Q: The target is a MarR-type helix-turn-helix domain protein from Bacillales, and the binder is an antibody Fv.

The target sequence: MFSDQFAKLWLSMQSDYQAYMERELAPDLTEVQLYTLELILSMVKAKPSDLIAHLEISPAAISTLVDRMEKNELLIRERDEHDRRIVWLQVTEKGRNAYELGIEIRRRYFASRLDALSEHNQKLLCYLMGKIAPDSQLADPPRRVN

The starting antibody: VH: QVQLQQSGPGLVKPSGTLSLTCAVSGASISRIYSWSWVRQSPGRGLEWIGGIYNIPKPNYSPSLKSRVTMSVDQPKNQFSLHLTSVTAADTAVYYCARLSAPKVYWGQGTLVTVSS VL: DIQLTQSPSSLSVSVGDRVTITCRASQAIKLFLAWYQQKPGKAPKLLLYAVSTLQSGVPSRFSGSGSGTDFTLTISSLQPEDFATYYCQHFYDKYFFGGGTKVEIK

Structure prediction before any mutation:
Amino acid sequence: MFSDQFAKLWLSMQSDYQAYMERELAPDLTEVQLYTLELILSMVKAKPSDLIAHLEISPAAISTLVDRMEKNELLIRERDEHDRRIVWLQVTEKGRNAYELGIEIRRRYFASRLDALSEHNQKLLCYLMGKIAPDSQLADPPRRVN
Amino acid sequence: QVQLQQSGPGLVKPSGTLSLTCAVSGASISRIYSWSWVRQSPGRGLEWIGGIYNIPKPNYSPSLKSRVTMSVDQPKNQFSLHLTSVTAADTAVYYCARLSAPKVYWGQGTLVTVSS
Amino acid sequence: DIQLTQSPSSLSVSVGDRVTITCRASQAIKLFLAWYQQKPGKAPKLLLYAVSTLQSGVPSRFSGSGSGTDFTLTISSLQPEDFATYYCQHFYDKYFFGGGTKVEIK
């Protein structure tokens, strides 16, 4: 009934969003890379193990992801001065600029979709979505420090 | 709010060293952002000189790299430009800046004249 | 290194005119392009970034477009305060500026 209808609409919009982001981020970023940059920039210090819980992928998949991002110069690995077992992840200037454009691309997608609605209905939609979303989904993406 | 305030002499003799300092308020100088110097002259327009973000490897314009150094004074929250072996071609308005769009900040500009 | 070529180098125009300034990159730069306005004696001011996104407080008469290597800044109806020099800028790992376009009163 309404749950079936909502599921179809949700999955349709999610599929549309994924196709849009894949097209608009390529070849500089994938969506996973954008989210990874977002996570690293939200942390005071980040290491590969910090990413596992948030990305919900295997340690081997994390290693592959970080290798690709480092090869594309979006981030670098830096060994800790005191404990050589620790490897820190740092976002390069290229990576930070790519992140900012990726966030702008994401904003453009949702702005274009919401433009079909009055300002009142946009507020109502966000309010209603907030009532049904998991608590952690209400949190904004990790924010940059000024 | 973030503000960049420049200081340094406006007159430098040929073959001398141009030195400028940028004081940052409203934010700490950090590795998250590049802190840049840009210059502007009638014949060259706007020219990015380089940037530093308190890591071991500053990023300099290839054309100026051999004459440029930059540094950060963390306790004072300042970053500085040094350009050696100056000539009349280095006469320009010099700006410090944080150029990471969308949050871009500029200093007030300092005219530096290279003249005997 | 990215070379940015702006055209024209100057424009002589009247209030109310539609103004178009072009910027060509030496290679494809995707969305890593910004536009700045500079008035005499002042630092440049960011107008647009990501090709077409207006900065807060920038009037809607300013717009940007383009892709690949060719980009355009448009002022739909020039106002007296829009007489200035305009620069395109590529931003990624380094920063490169176009040569500028001076917009002057006719």
């Amino acid at each position: 009934m309404f749950s079936d209808q909502f599921a179809k609409l949700w999955l349709s919009m999610q599929s549309d969003y994924q196709a849009y982001m894949e097209r608009e981020l390529a070849p500089d970023l994938t969506e996973v890379q954008l989210y990874t940059l977002e996570l690293i920039l939200s942390m005071v210090k980040a290491k590969p193990s910090d990413l596992i819980a948030h990305l919900e992928i295997s340690p081997a998949a994390i290693s592959t992801l970080v290798d690709r991002m480092e090869k594309n110069e979006l981030l670098i690995r830096e060994r800790d001065e005191h404990d050589r077992r620790i490897v820190w992840l740092q976002v390069t200037e290229k990576g930070r600029n790519a992140y900012e454009l990726g966030i702008e691309i994401r904003r453009r997608y949702f702005a274009s979709r919401l433009d079909a609605l009055s300002e009142h209905n946009q507020k109502l939609l966000c309010y209603l979505m907030g009532k049904i979303a998991p608590d952690s989904q209400l949190a904004d993406p990790p924010r940059r420090v000024n | 709010q973030v503000q960049l305030q420049q200081s340094g002499p406006g007159l430098v003799k040929p073959s001398g060293t141009l030195s400028l300092t940028c004081a940052v308020s409203g934010a700490s100088i950090s590795r998250i952002y590049s802190w840049s110097w840009v210059r502007q002259s009638p014949g060259r327009g706007l020219e990015w000189i380089g940037g530093i973000y308190n890591i071991p490897k500053p990023n300099y314009s290839p054309s100026l790299k051999s004459r440029v150094t930059m540094s950060v004074d963390q306790p004072k929250n300042q970053f500085s430009l040094h350009l050696t072996s100056v000539t009349a071609a280095d006469t320009a308005v010099y700006y410090c800046a944080r150029l990471s769009a969308p949050k871009v900040y500029w200093g007030q500009g300092t005219l530096v004249t290279v003249s005997s | 290194d990215i070379q940015l070529t702006q055209s024209p180098s100057s424009l002589s125009v009247s209030v109310g005119d539609r103004v178009t300034i072009t910027c060509r990159a030496s290679q494809a730069i995707k969305l890593f392009l910004a536009w700045y306005q500079q008035k005499p004696g002042k630092a440049p001011k960011l107008l647009l970034y990501a090709v077409s996104t207006l900065q807060s407080g920038v009037p809607s008469r300013f717009s940007g477009s383009g892709s690949g290597t060719d980009f355009t800044l448009t002022i739909s109806s020039l106002q007296p305060e829009d007489f200035a020099t305009y620069y395109c800028q590529h931003f990624y790992d380094k920063y490169f500026f176009g040569g500028g376009t001076k917009v002057e009163i006719k």

Where does the antibody sit?

A: Mainly on a target helix running through E93 to R108, where charged side chains surround the hydrophobic A98, L101 and I105. It also reaches target loops around D28 and V145. All structures and outcomes here are computed, with a model's assessment of the interface standing in for measurement. Numbering is sequential along each chain, not by an antibody scheme.

Q: With the starting antibody as the reference, what does L to Q at light position 31 do?

A: It is predicted to weaken binding greatly. The leucine, in CDR-L1, rests against target L101 and I105. The glutamine design cannot be placed reliably, but a polar amide probably suits that hydrophobic patch poorly.

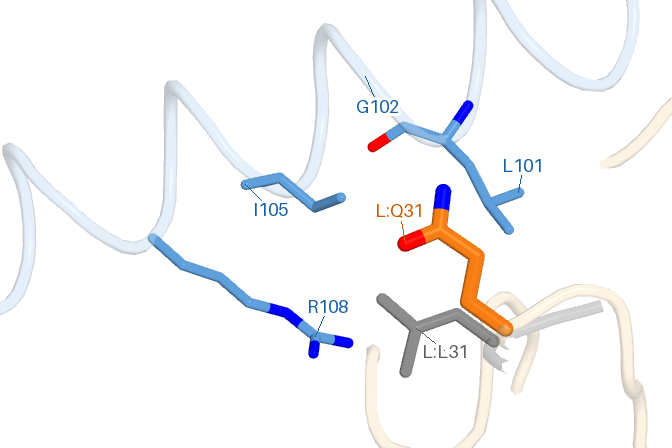
L to Q at light position 31, overlaid on the reference pose, with the old side chain gray, the new one orange and target L101, G102, I105 and R108 blue. Throughout, dashed lines are the polar contacts of just the one model drawn; the text goes by what most predictions agree on, which may be fewer bonds.

Q: And K to N at heavy position 103?

A: Computed binding goes down. This CDR-H3 lysine only grazes target R144 and N146, and the new pose is uncertain, so the contacts leave the loss unexplained.

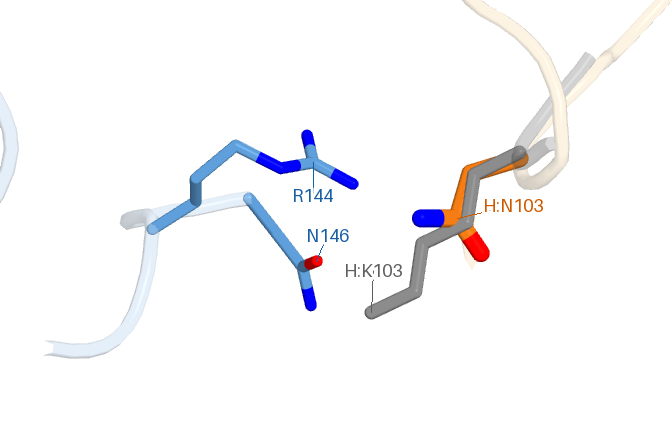
K to N at heavy position 103, overlaid near target R144 and N146.

Q: What about D to Y at light position 93?

A: That is expected to hurt. The CDR-L3 aspartate lies against target K94. No dependable pose emerges with tyrosine; perhaps a small acid suits the neighboring positive charge better than a bulky ring.

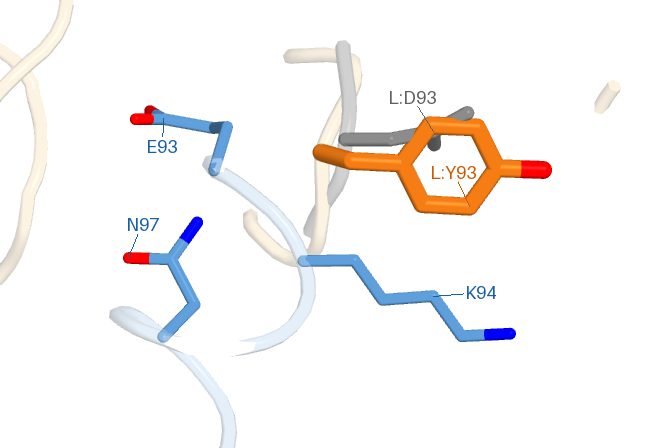
D to Y at light position 93, with target E93, K94 and N97.

Q: How does S to N at heavy position 28 fare?

A: Predicted binding is about the same. Neither residue makes a lasting target contact from this CDR-H1 position. Elsewhere, heavy Y53 meets target T92 while light F91 leaves target L101. The replacement is not kept.

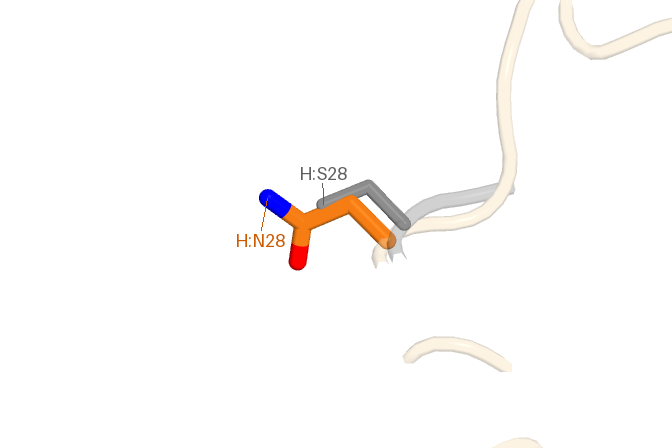
S to N at heavy position 28, with no target residue close enough to draw.

Q: And P to F at heavy position 102?

A: The modelled interface deteriorates sharply. The proline only brushes target E100 and R144, and the new design has no trustworthy pose. Proline's restricted backbone may help shape CDR-H3.

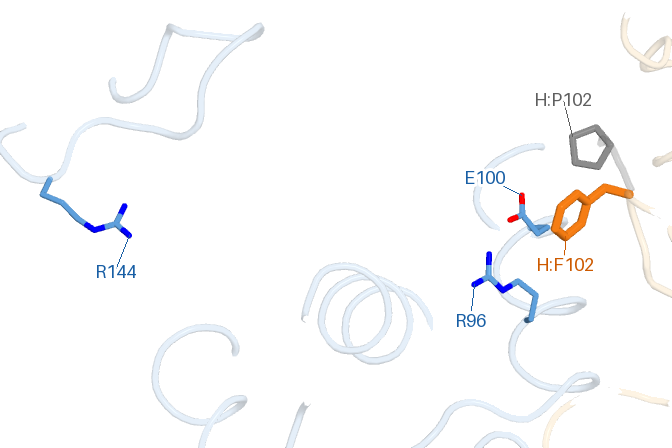
P to F at heavy position 102, with target R96, E100 and R144.

Q: Suppose a design combines Y to Q at heavy position 33 with light replacements A to Q at position 50, T to E at position 53 and Y to R at position 92?

A: It is predicted to bind more weakly. In the reference, heavy Y33 lies against target R96 and V145, and light Y92 against target K94 and A98. The light A50 backbone hydrogen-bonds to target R108, and light T53 to target E104 and R108. With all four changed and the pose unresolved, none can be singled out.

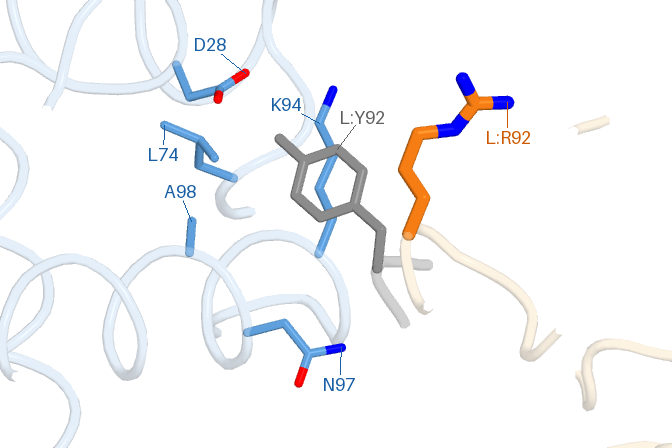
Y to R at light position 92, overlaid near target D28, K94, N97 and A98.

Q: What does A to D at light position 50 do alone?

A: Computed binding drops steeply. This CDR-L2 alanine bonds to target R108 through its backbone. Aspartate might seem a natural partner for arginine, but target E100 and E104 are also nearby. Repulsion or crowding is plausible, though there is no reliable pose to check.

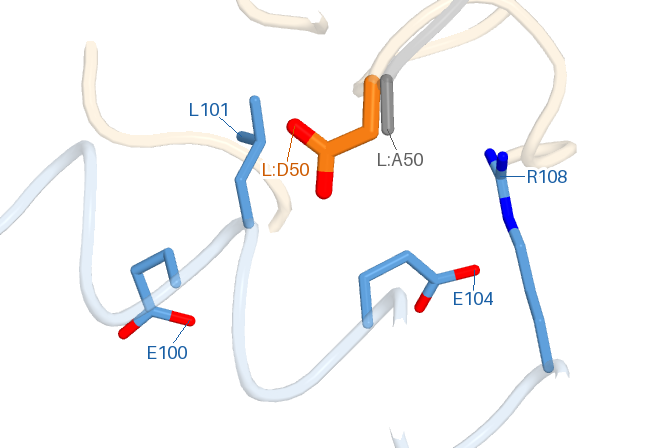
A to D at light position 50, overlaid near target E100, L101, E104 and R108.

Q: And P to V at heavy position 102?

A: It is predicted to weaken binding greatly. Proline's faint contacts with target E100 and R144 hardly explain that, and the valine design's placement is uncertain. Since compact valine and large phenylalanine both hurt, loop shape seems a likelier cause than size.

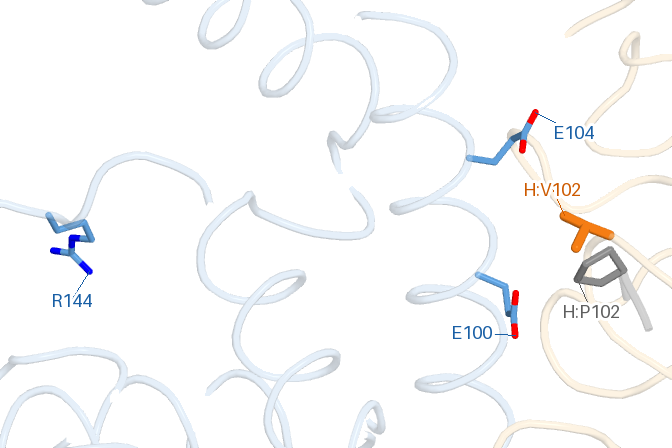
P to V at heavy position 102, with target E100, E104 and R144.

Q: What about L to F at light position 31?

A: The modelled interface deteriorates, though less than with glutamine, and no firm pose results. Phenylalanine stays hydrophobic, so target L101 and I105 may favor leucine's shape as well as its nonpolar character.

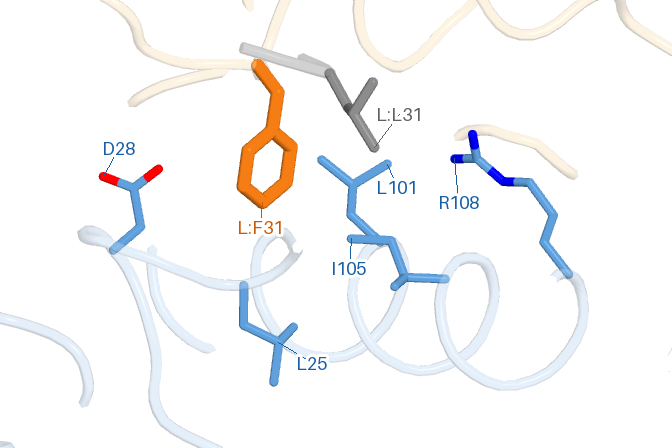
L to F at light position 31, with target L25, L101, I105 and R108.

Q: Take Y to W at heavy position 53, R to L at heavy position 98, F to Q at light position 32 and Y to L at light position 49. What happens?

A: Together they are expected to hurt. Heavy Y53 has no stable contact in the reference, and heavy R98 just reaches target N146. Light F32 covers target D28, A98 and L101, while light Y49 hydrogen-bonds to target E104. Losing those two light-chain rings could matter, but neither is isolated and the new contacts are uncertain.

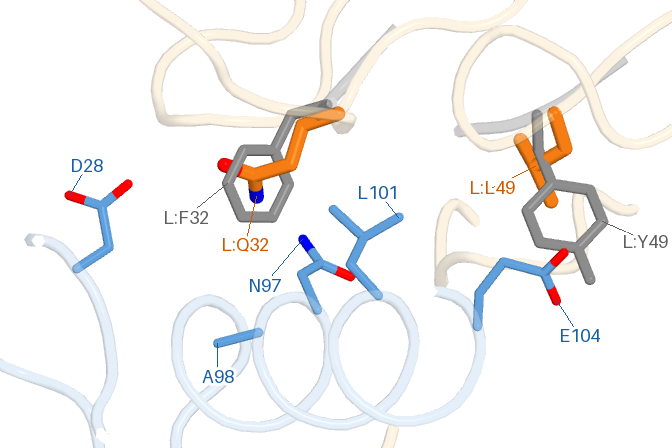
F to Q at light position 32 and Y to L at light position 49, with target D28, A98, L101 and E104.

Q: And I to G at heavy position 32?

A: This is predicted to strengthen binding, and the design becomes the reference. Isoleucine skims target R96 and V145, glycine only R96. Heavy Y53 and I55 now settle against target T92 and E78 respectively, while heavy R31 loses its salt bridge to that glutamate. Removing the side chain may let the heavy loops seat differently.

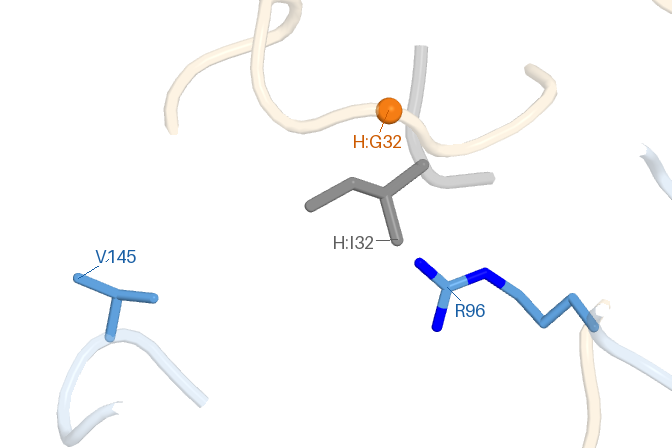
I to G at heavy position 32, with target R96 and V145.

Q: What does S to E at heavy position 34 do?

A: Computed binding hardly moves, so the reference stays. Serine's hydrogen bond to target E93 gives way to glutamate pressing against that like charge. Heavy S100 gains a hydrogen bond to target E93, which may compensate, while heavy I55 leaves target E78.

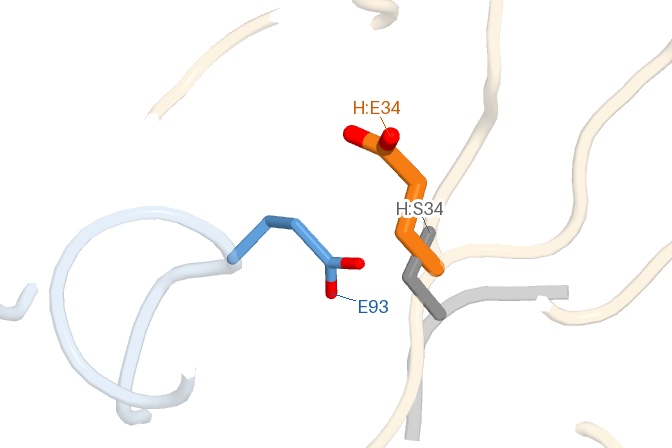
S to E at heavy position 34, with target E93.

Q: And Y to E at light position 95?

A: The design is predicted to bind far more weakly. This CDR-L3 tyrosine lies against target E93 and hydrogen-bonds to it and target N97. The new pose is unreliable, but trading the ring for a negative charge there is a likely cause.

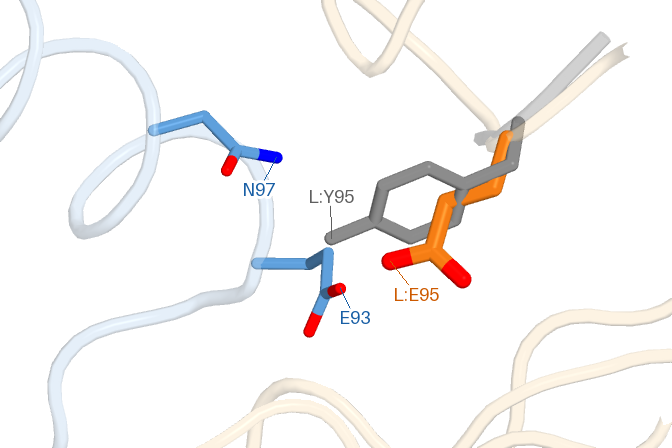
Y to E at light position 95, overlaid near target E93 and N97.

Q: How about R to Y at heavy position 31?

A: Predicted binding is essentially unchanged, and arginine stays. It only grazes target R96, and tyrosine finds no steady partner. Heavy Y53 gains contact with target V91 and heavy N59 bonds to target E93, without net benefit.

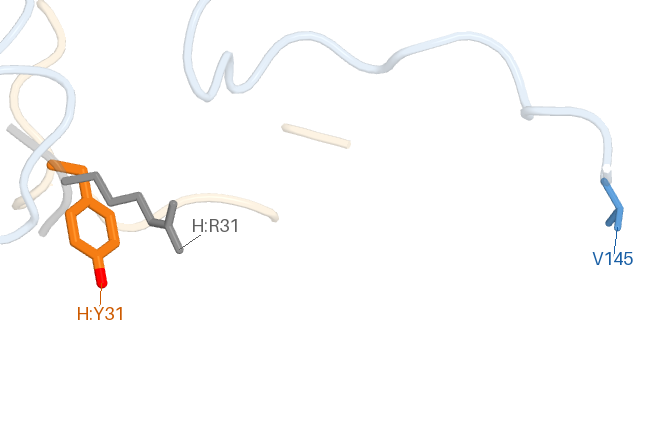
R to Y at heavy position 31, with target V145.

Q: And A to R at heavy position 101?

A: The modelled interface improves, making this the reference. Alanine scarcely reaches target E100 from CDR-H3, whereas arginine lies against it, probably helped by its length and opposite charge. Heavy Y53 also gains contact with target V91.

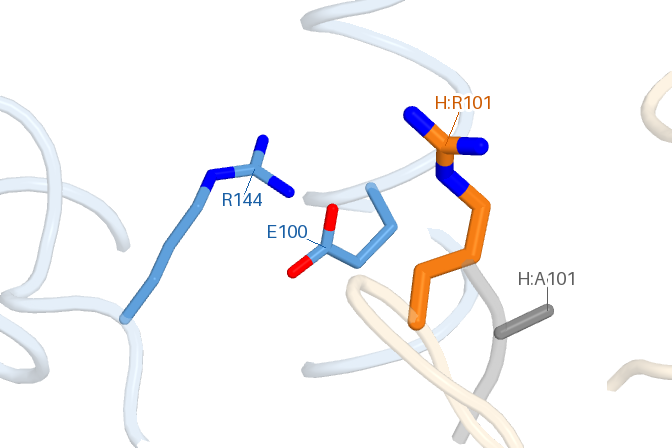
A to R at heavy position 101, with target E100 and R144.

Q: What comes of heavy replacements G to D at position 32, Y to A at position 53 and Y to L at position 105, plus K to R at light position 30?

A: Computed binding goes down. Heavy position 32 keeps its backbone bond to target R96, and light position 30 keeps its salt bridge to target D28 and bonds to the nearby backbone. However, heavy position 53 loses target V91 and T92, and heavy position 105 loses target N146. The missing tyrosines are plausible causes, though neither loss is tested alone.

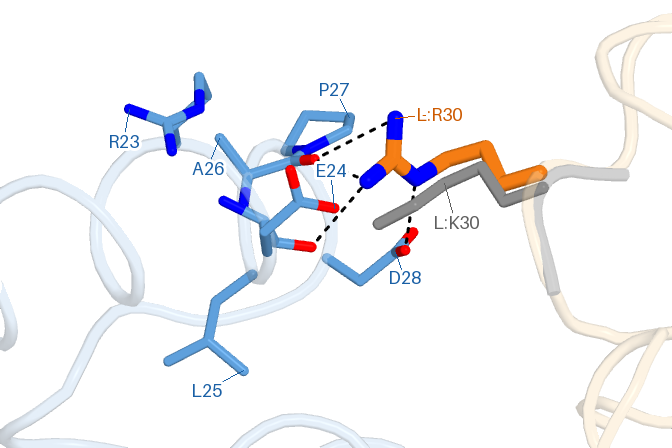
K to R at light position 30, with target E24, A26, P27 and D28.

Q: What about S to E at heavy position 34, N to S at heavy position 54, F to Y at light position 32 and Y to F at light position 49?

A: This design is predicted to bind more tightly, and all four are kept. Light Y32 preserves the ring's contacts and adds a hydrogen bond to target D28. Light F49, in the framework, trades contact with target E104 and a bond to the L101 backbone for packing against E100 and L101. Heavy E34 again swaps a hydrogen bond for close contact with target E93, and heavy S54 loses faint contacts with target Q90 and V91. Heavy E34 alone is neutral in an earlier reference, so the rings may be responsible, but that is not isolated.

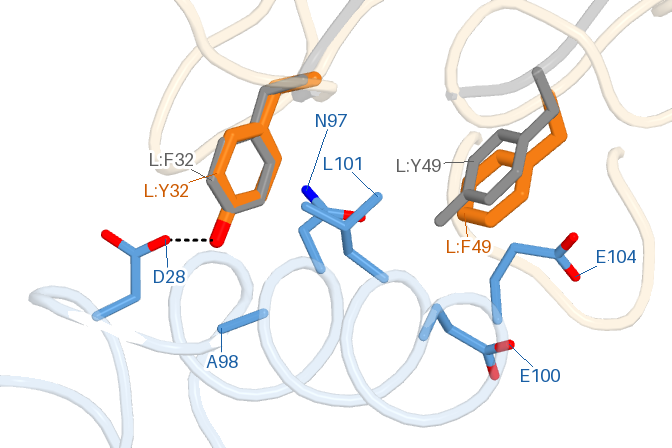
F to Y at light position 32 and Y to F at light position 49, with target D28, A98, E100, L101 and E104.

Q: Which design is best overall?

A: That one, which has a confident pose and is predicted to bind far more tightly than the start. It carries heavy G32, E34, S54 and R101, with light Y32 and F49.

Its sequence: VH: QVQLQQSGPGLVKPSGTLSLTCAVSGASISRGYEWSWVRQSPGRGLEWIGGIYSIPKPNYSPSLKSRVTMSVDQPKNQFSLHLTSVTAADTAVYYCARLSRPKVYWGQGTLVTVSS VL: DIQLTQSPSSLSVSVGDRVTITCRASQAIKLYLAWYQQKPGKAPKLLLFAVSTLQSGVPSRFSGSGSGTDFTLTISSLQPEDFATYYCQHFYDKYFFGGGTKVEIK

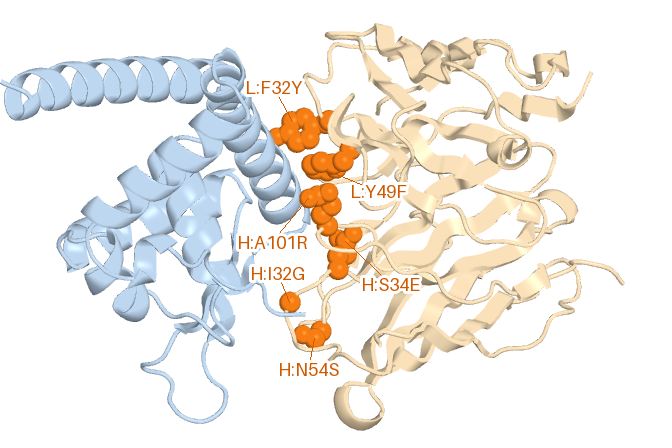
The whole final complex, with the target pale blue, the binder pale orange and side chains that differ from the start as orange spheres.

Q: So what does this target want from a binder?

A: The predictions favor hydrophobic cover over target L101, from leucine at light position 31 and aromatic rings at light positions 32 and 49. Around it they favor partners for the target's acids: heavy R101 forming a salt bridge with E100, a basic residue at light position 30 for D28, and light Y95 hydrogen-bonding to E93. Heavy Y33 and Y53 and light T53 and Y92 extend the modelled interface, though their individual worth is untested.

They also favor glycine at heavy position 32, proline at 102 and lysine at 103, despite little side-chain contact. They disfavor acids at light positions 50 and 95, glutamine or phenylalanine at light position 31, and tyrosine in place of light D93 beside target K94.